# Minibinder mutations against a Flavobacteriaceae roadblock/LC7 domain protein

Target sequence: MHPLLQISMIDLNKLKEETGANIVVIADKDGKIIDSINTEYSKNLALMGQAAFSMCNNLLNDISSSSLDQLIARSADNYFIVNKIKSDNLVLIASDNLSRFGLVLKYMNSINNKY

Starting binder: MKEFLERRLRYARENVKNLKRIAEVSGNPKPESAAYLKTAEAIAEAMEKVVRLAEEKGEGAVNSEELRFVMFRIKLLEATHAVKALLDEISRQQ

The site on this roadblock/LC7 domain-containing protein combines a helical stretch, roughly Y41 to I63, with strand residues around F80. Helices 1 and 3 of the 94-residue minibinder lie against it. All structures and outcomes here are computed, with no experiment behind them.

Each step mutates the best binder so far, called the parent. Residues belong to the binder unless marked as the target's.

## R8Q, A42E

R8Q with A42E is a predicted improvement on the parent, and both carry forward. On helix 1, Q8 replaces a salt bridge to target D62 with a hydrogen bond, while R7 gains a bridge to that carboxylate. The new arrangement may suit the acidic site better. Position 42, on helix 2, makes no lasting contact either way, though a contribution cannot be excluded.

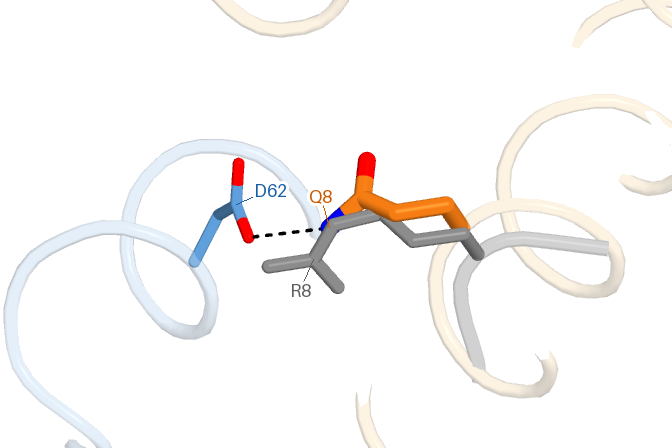
R8Q beside target D62, with the old side chain gray, the new one orange and the target blue. The close-ups each come from a single predicted structure, whose polar contacts are dashed; the description keeps to bonds found in a majority of the models.

## Q8N, R21T, F72M, Q94Y

The takeaway for these four mutations is that predicted binding deteriorates. The shorter N8 hardly reaches target D62, and T21 loses hydrogen bonds to the target's D30 backbone and Q50. On helix 3, M72 keeps target I63 but leaves L59, while the terminal Y94 only grazes target D96. These losses may add up.

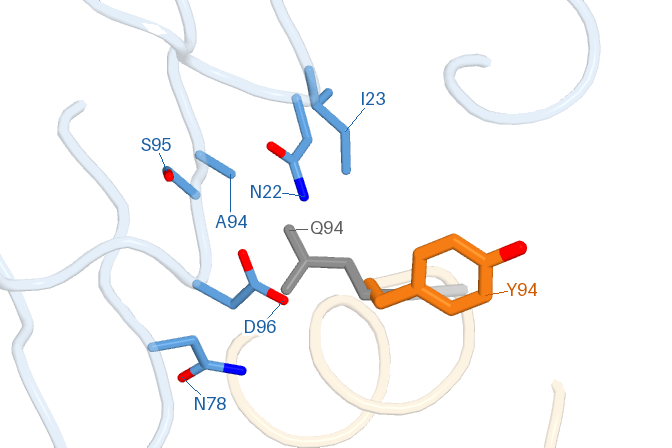
Q94Y near target N22, I23 and D96.

## E14D, R21L, A79L, Q94R

With these mutations in place, predicted binding is much weaker than the parent's. D14 still hydrogen-bonds to target N58, and R94 adds a salt bridge to target D96. L21 keeps only nonpolar contact with target L47. L79 reaches past target M55 to C56, and its bulk may crowd helix 3 against the target.

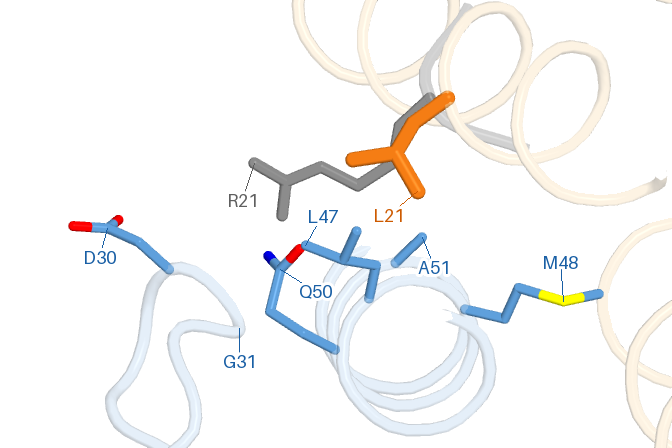
R21L near target D30, L47 and Q50.

## N15Y, S91L

As modelled, N15Y with S91L is a large loss for binding. Y15 rests on target M55 as asparagine does, but N18 and L19 lose that methionine, suggesting that the ring displaces helix 1. Near the end of helix 3, L91 puts a nonpolar group against acidic target D77.

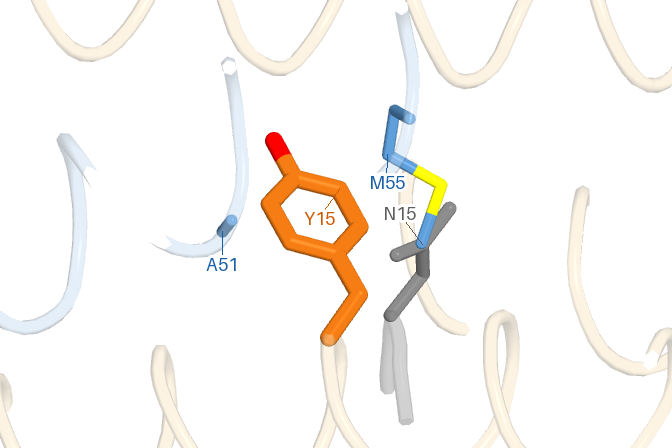
N15Y near target A51 and M55, with the old binder laid onto the new pose.

## R7W, Y11N, V25Y, L86V

This set brings no real predicted change from the parent, which stays. W7 trades its salt bridge for packing on target N61 and D62, and N11 keeps only target N58. Y25 adds packing on target N44, and V86 reaches target M48 as well as F80. Gains and losses may cancel.

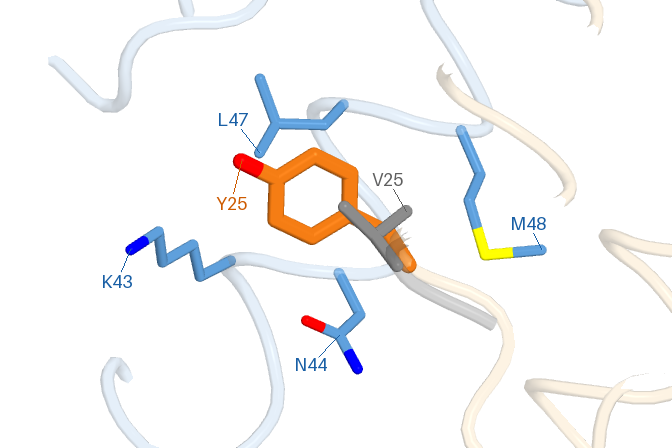
V25Y near target N44, L47 and M48.

## L19R, F72Y, A85V, Q93K

Here, predicted binding deteriorates. R19 brings a charge to hydrophobic target M55 and mostly loses the contact, and N18 loses target S54 and M55. Y72 only brushes target L59. V85 stays marginal, and K93 preserves glutamine's contacts with target Y41 and L45. Poorer cover of the methionine is a plausible cause.

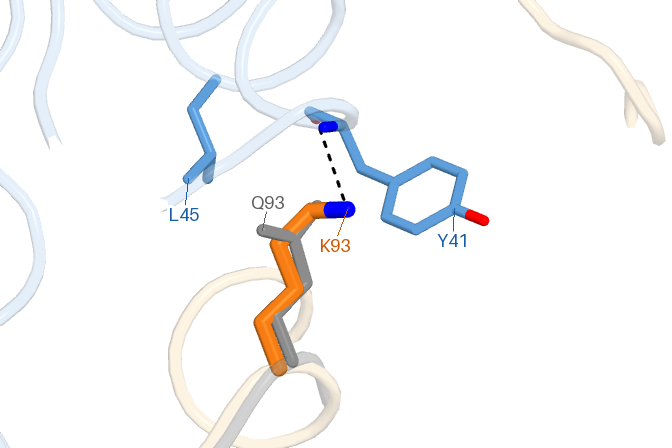
Q93K beside target Y41 and L45.

## E14D, R21K, L87Q, S91Q

With these four in place, predicted binding is about the same, and the parent stays. K21 reproduces arginine's hydrogen bonds, while D14 nearly loses target N58. Q87 gives up target A73 and Y79 but keeps F80 and a hydrogen bond to N78, suggesting that this spot tolerates some polarity. Q91 remains peripheral.

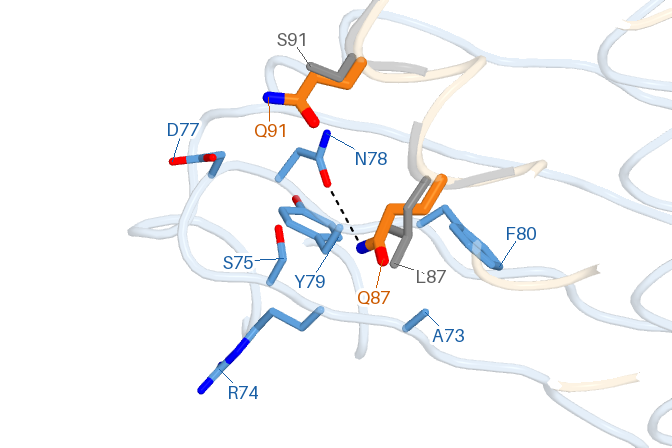
L87Q and S91Q near target A73, N78, Y79 and F80.

## Y11R, N18Q

In the model, Y11R with N18Q is a large loss for binding. R11 forms a salt bridge to target D62, but R7 and Q8 lose their bonds there, so it may merely displace them. Q18 keeps target A51 and loses S54 and M55.

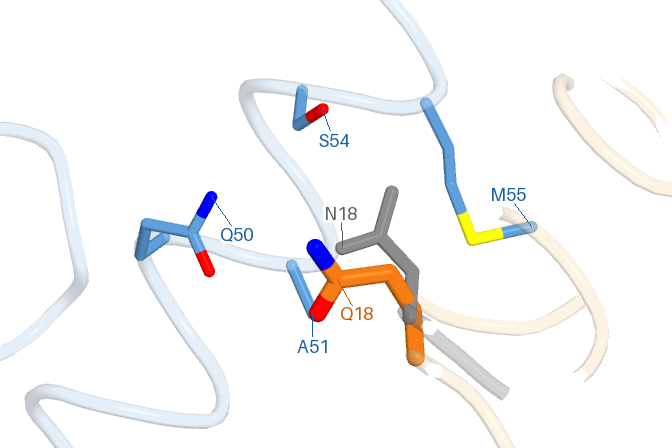
N18Q near target A51, S54 and M55.

## Y11T, N15I, R21V, Q94R

This combination is a large predicted regression from the parent. T11, I15 and V21, all branched close to the backbone, hold no lasting contact, and R7, Q8 and E14 lose their polar bonds. Helix 1 appears to loosen, and the R94 salt bridge to target D96 does not make up for it.

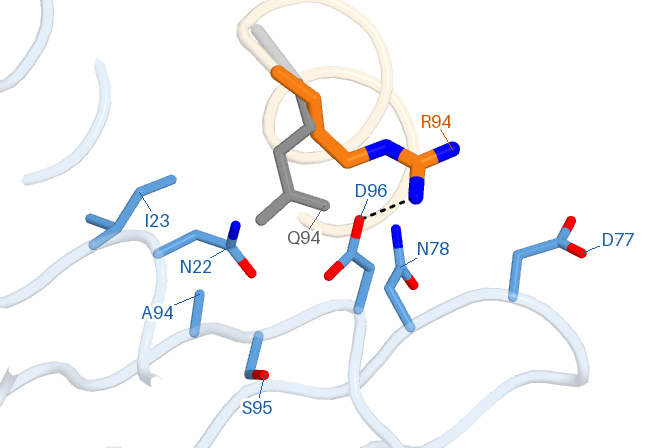
Q94R near target N22, S95 and D96.

## F4M, A82Q, L87F, E89H

The result for this set is that predicted binding deteriorates sharply. Position 4 stays off the interface. On helix 3, Q82 hydrogen-bonds to the target M48 backbone, F87 spreads onto target R74 and S75, and H89 adds target N44. However, N18 and I22 lose contacts, so the added bulk may push helix 1 out of place.

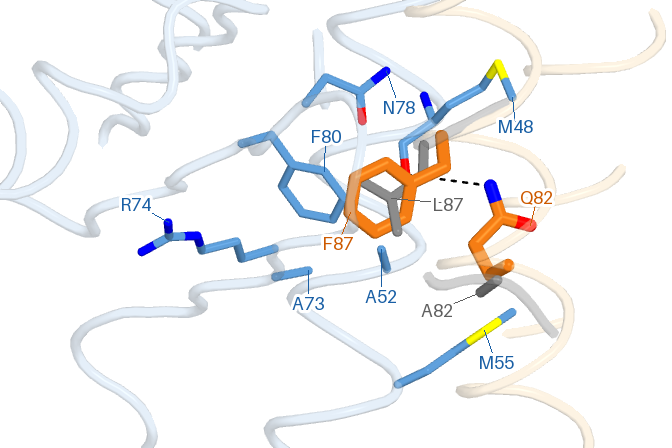
L87F and A82Q near target M48, A52, A73 and F80.

## E14R, E89F

With E14R and E89F in place, predicted binding is weaker than the parent's. R14 keeps the hydrogen bond to target N58, and F89 adds target N44 to L45 and M48. Q93 loses its bond to the target Y41 backbone and its packing on L45, perhaps disturbed by the ring. The contacts give no firm explanation.

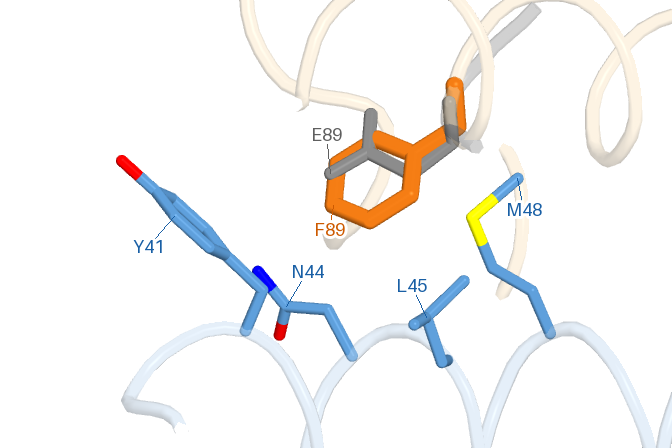
E89F near target N44, L45 and M48.

## G27K, K75R, E78T, S91G

As modelled, these mutations are a gain for binding, and all four carry forward. K27, in the loop after helix 1, adds contact with target N44. R75 keeps the salt bridge to target D62 and also lies against L59, a pairing that suits a long, charged side chain. T78 and G91 remain marginal. No single mutation can be credited.

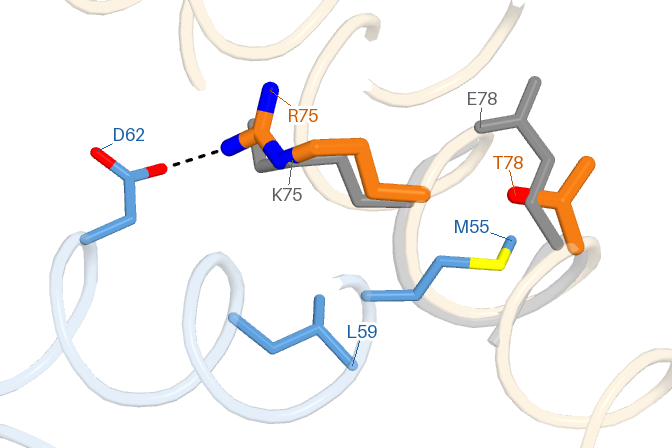
K75R and E78T near target M55, L59 and D62.

## R21Q, A79K

R21Q with A79K is a large predicted regression from the new parent. Q21 retains only target L47. K79 loses alanine's contact with target M55, and N18 loses that residue too. A long, charged side chain probably fits poorly on this hydrophobic patch.

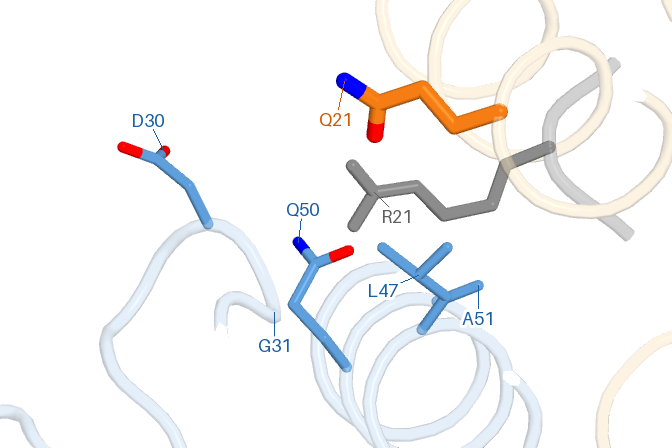
R21Q near target D30, L47, Q50 and A51.

## Y11R, N18Q, V25L, L86A

The takeaway here is that predicted binding deteriorates sharply. R11 again bridges to target D62 while R7 and Q8 let go. Q18 keeps target M55 this time but lacks the S54 hydrogen bond. L25 loses target N44, and the small A86 loses target L45. Y11R and N18Q appear only together, so their effects cannot be separated.

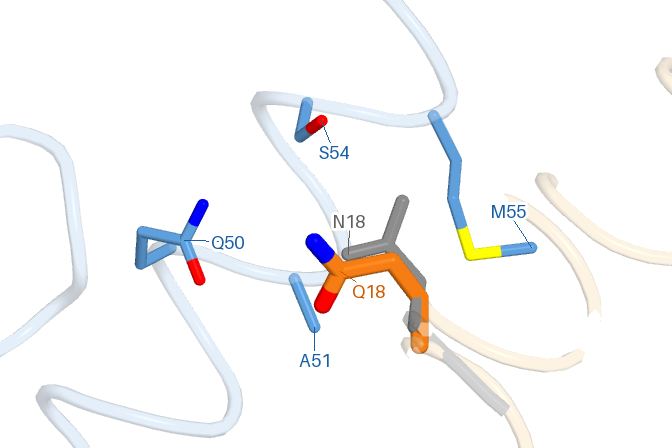
N18Q near target Q50, A51, S54 and M55.

## R7H, V25T, A79Y, I90Y

With this set in place, predicted binding is much weaker than the parent's. H7 gives up the salt bridge to target D62, and T25 keeps only target L47. Y90 hydrogen-bonds to target N22 and the D96 backbone but leaves F80. Y79 extends to target L59 as F72 loses it, again suggesting crowding at position 79.

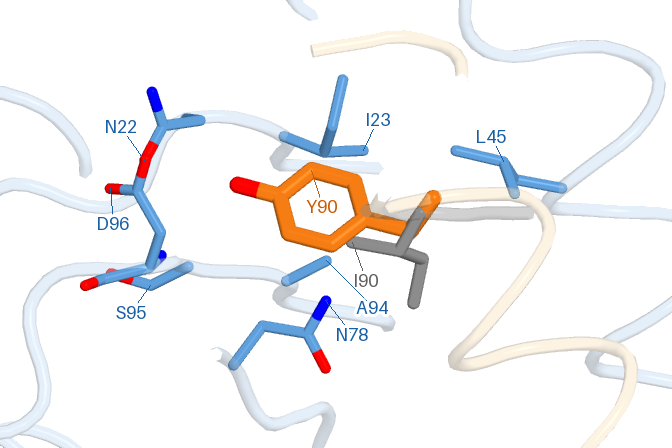
I90Y near target N22, I23, L45 and D96.

## F72V, Q94M

In the model, F72V with Q94M makes little difference to binding, and the parent stays. V72 keeps target I63 but not L59, and R68 loses its salt bridge to target D62. M94 exchanges a hydrogen bond to target N22 for added packing on target A94 and S95, which may compensate.

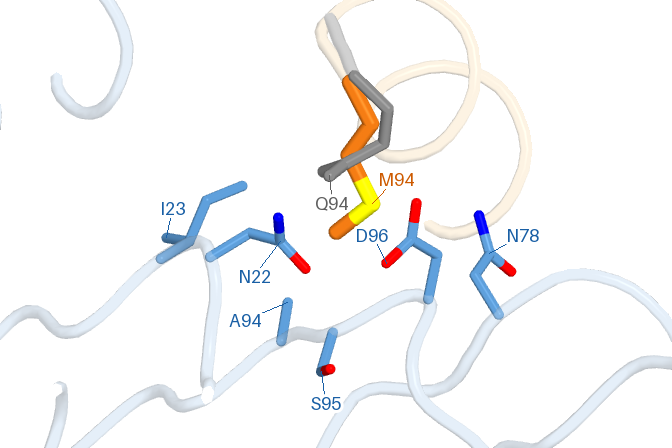
Q94M near target N22, A94, S95 and D96.

## R7K, N18Y, R21M, F72Y

This set brings no real predicted change from the parent and is not kept. K7 shifts from target D62 to N61. Y18 packs against target A51, S54 and M55 without a hydrogen bond, M21 keeps only target L47, and Y72 covers target L59, D62 and I63. The hydrogen bonds at 18 and 21 therefore seem dispensable in this combination.

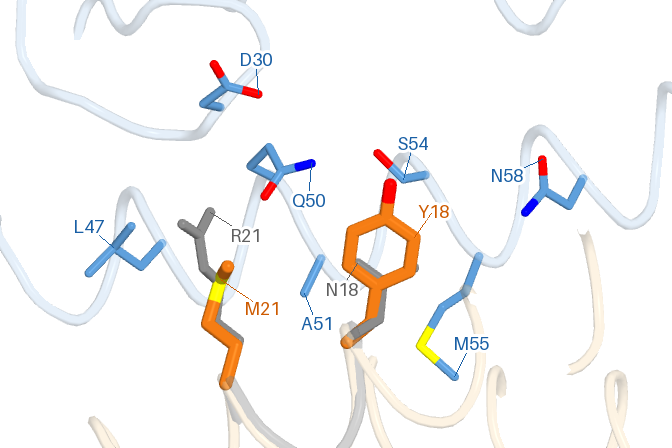
N18Y and R21M near target L47, A51, S54 and M55.

## Best design

The best design carries R8Q, A42E, G27K, K75R, E78T and S91G. Its predicted binding is far better than the starting binder's, and its interface is modelled with confidence.

Final sequence: MKEFLERQLRYARENVKNLKRIAEVSKNPKPESAAYLKTAEEIAEAMEKVVRLAEEKGEGAVNSEELRFVMFRIRLLTATHAVKALLDEIGRQQ

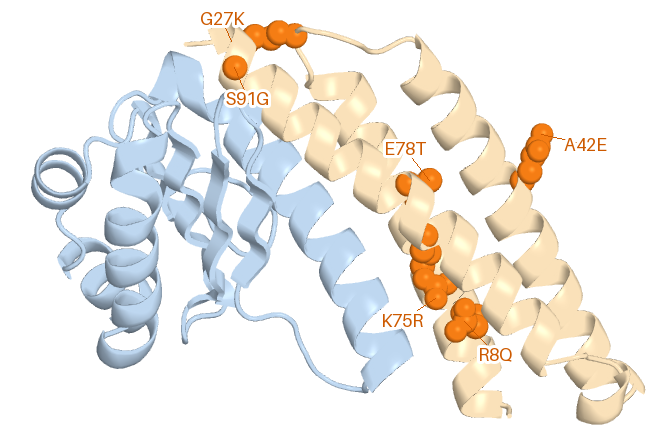
The final complex, with the target pale blue, the binder pale orange and the changed side chains as orange spheres.

## What the target wants

The predictions favor nonpolar cover along the target's helical face and strands: L19, A79 and A82 on target M55, V25 on target L47 and M48, and V83, L86, L87 and I90 around target F80. They also favor basic and polar partners for target D62, supplied by R7, Q8, R68 and R75. Y11 and E14 hold target N58, and N18 meets target S54 and M55. At 21, arginine, lysine and methionine all appear in designs that hold up, suggesting a preference for long, flexible side chains.

Every step that enlarges A79, replaces N15 or E89, or puts arginine at 11 or 94 is predicted to bind worse, though always alongside other mutations. The predictions argue most consistently against bulk or charge around target M55, and against adding one contact at the cost of its neighbors.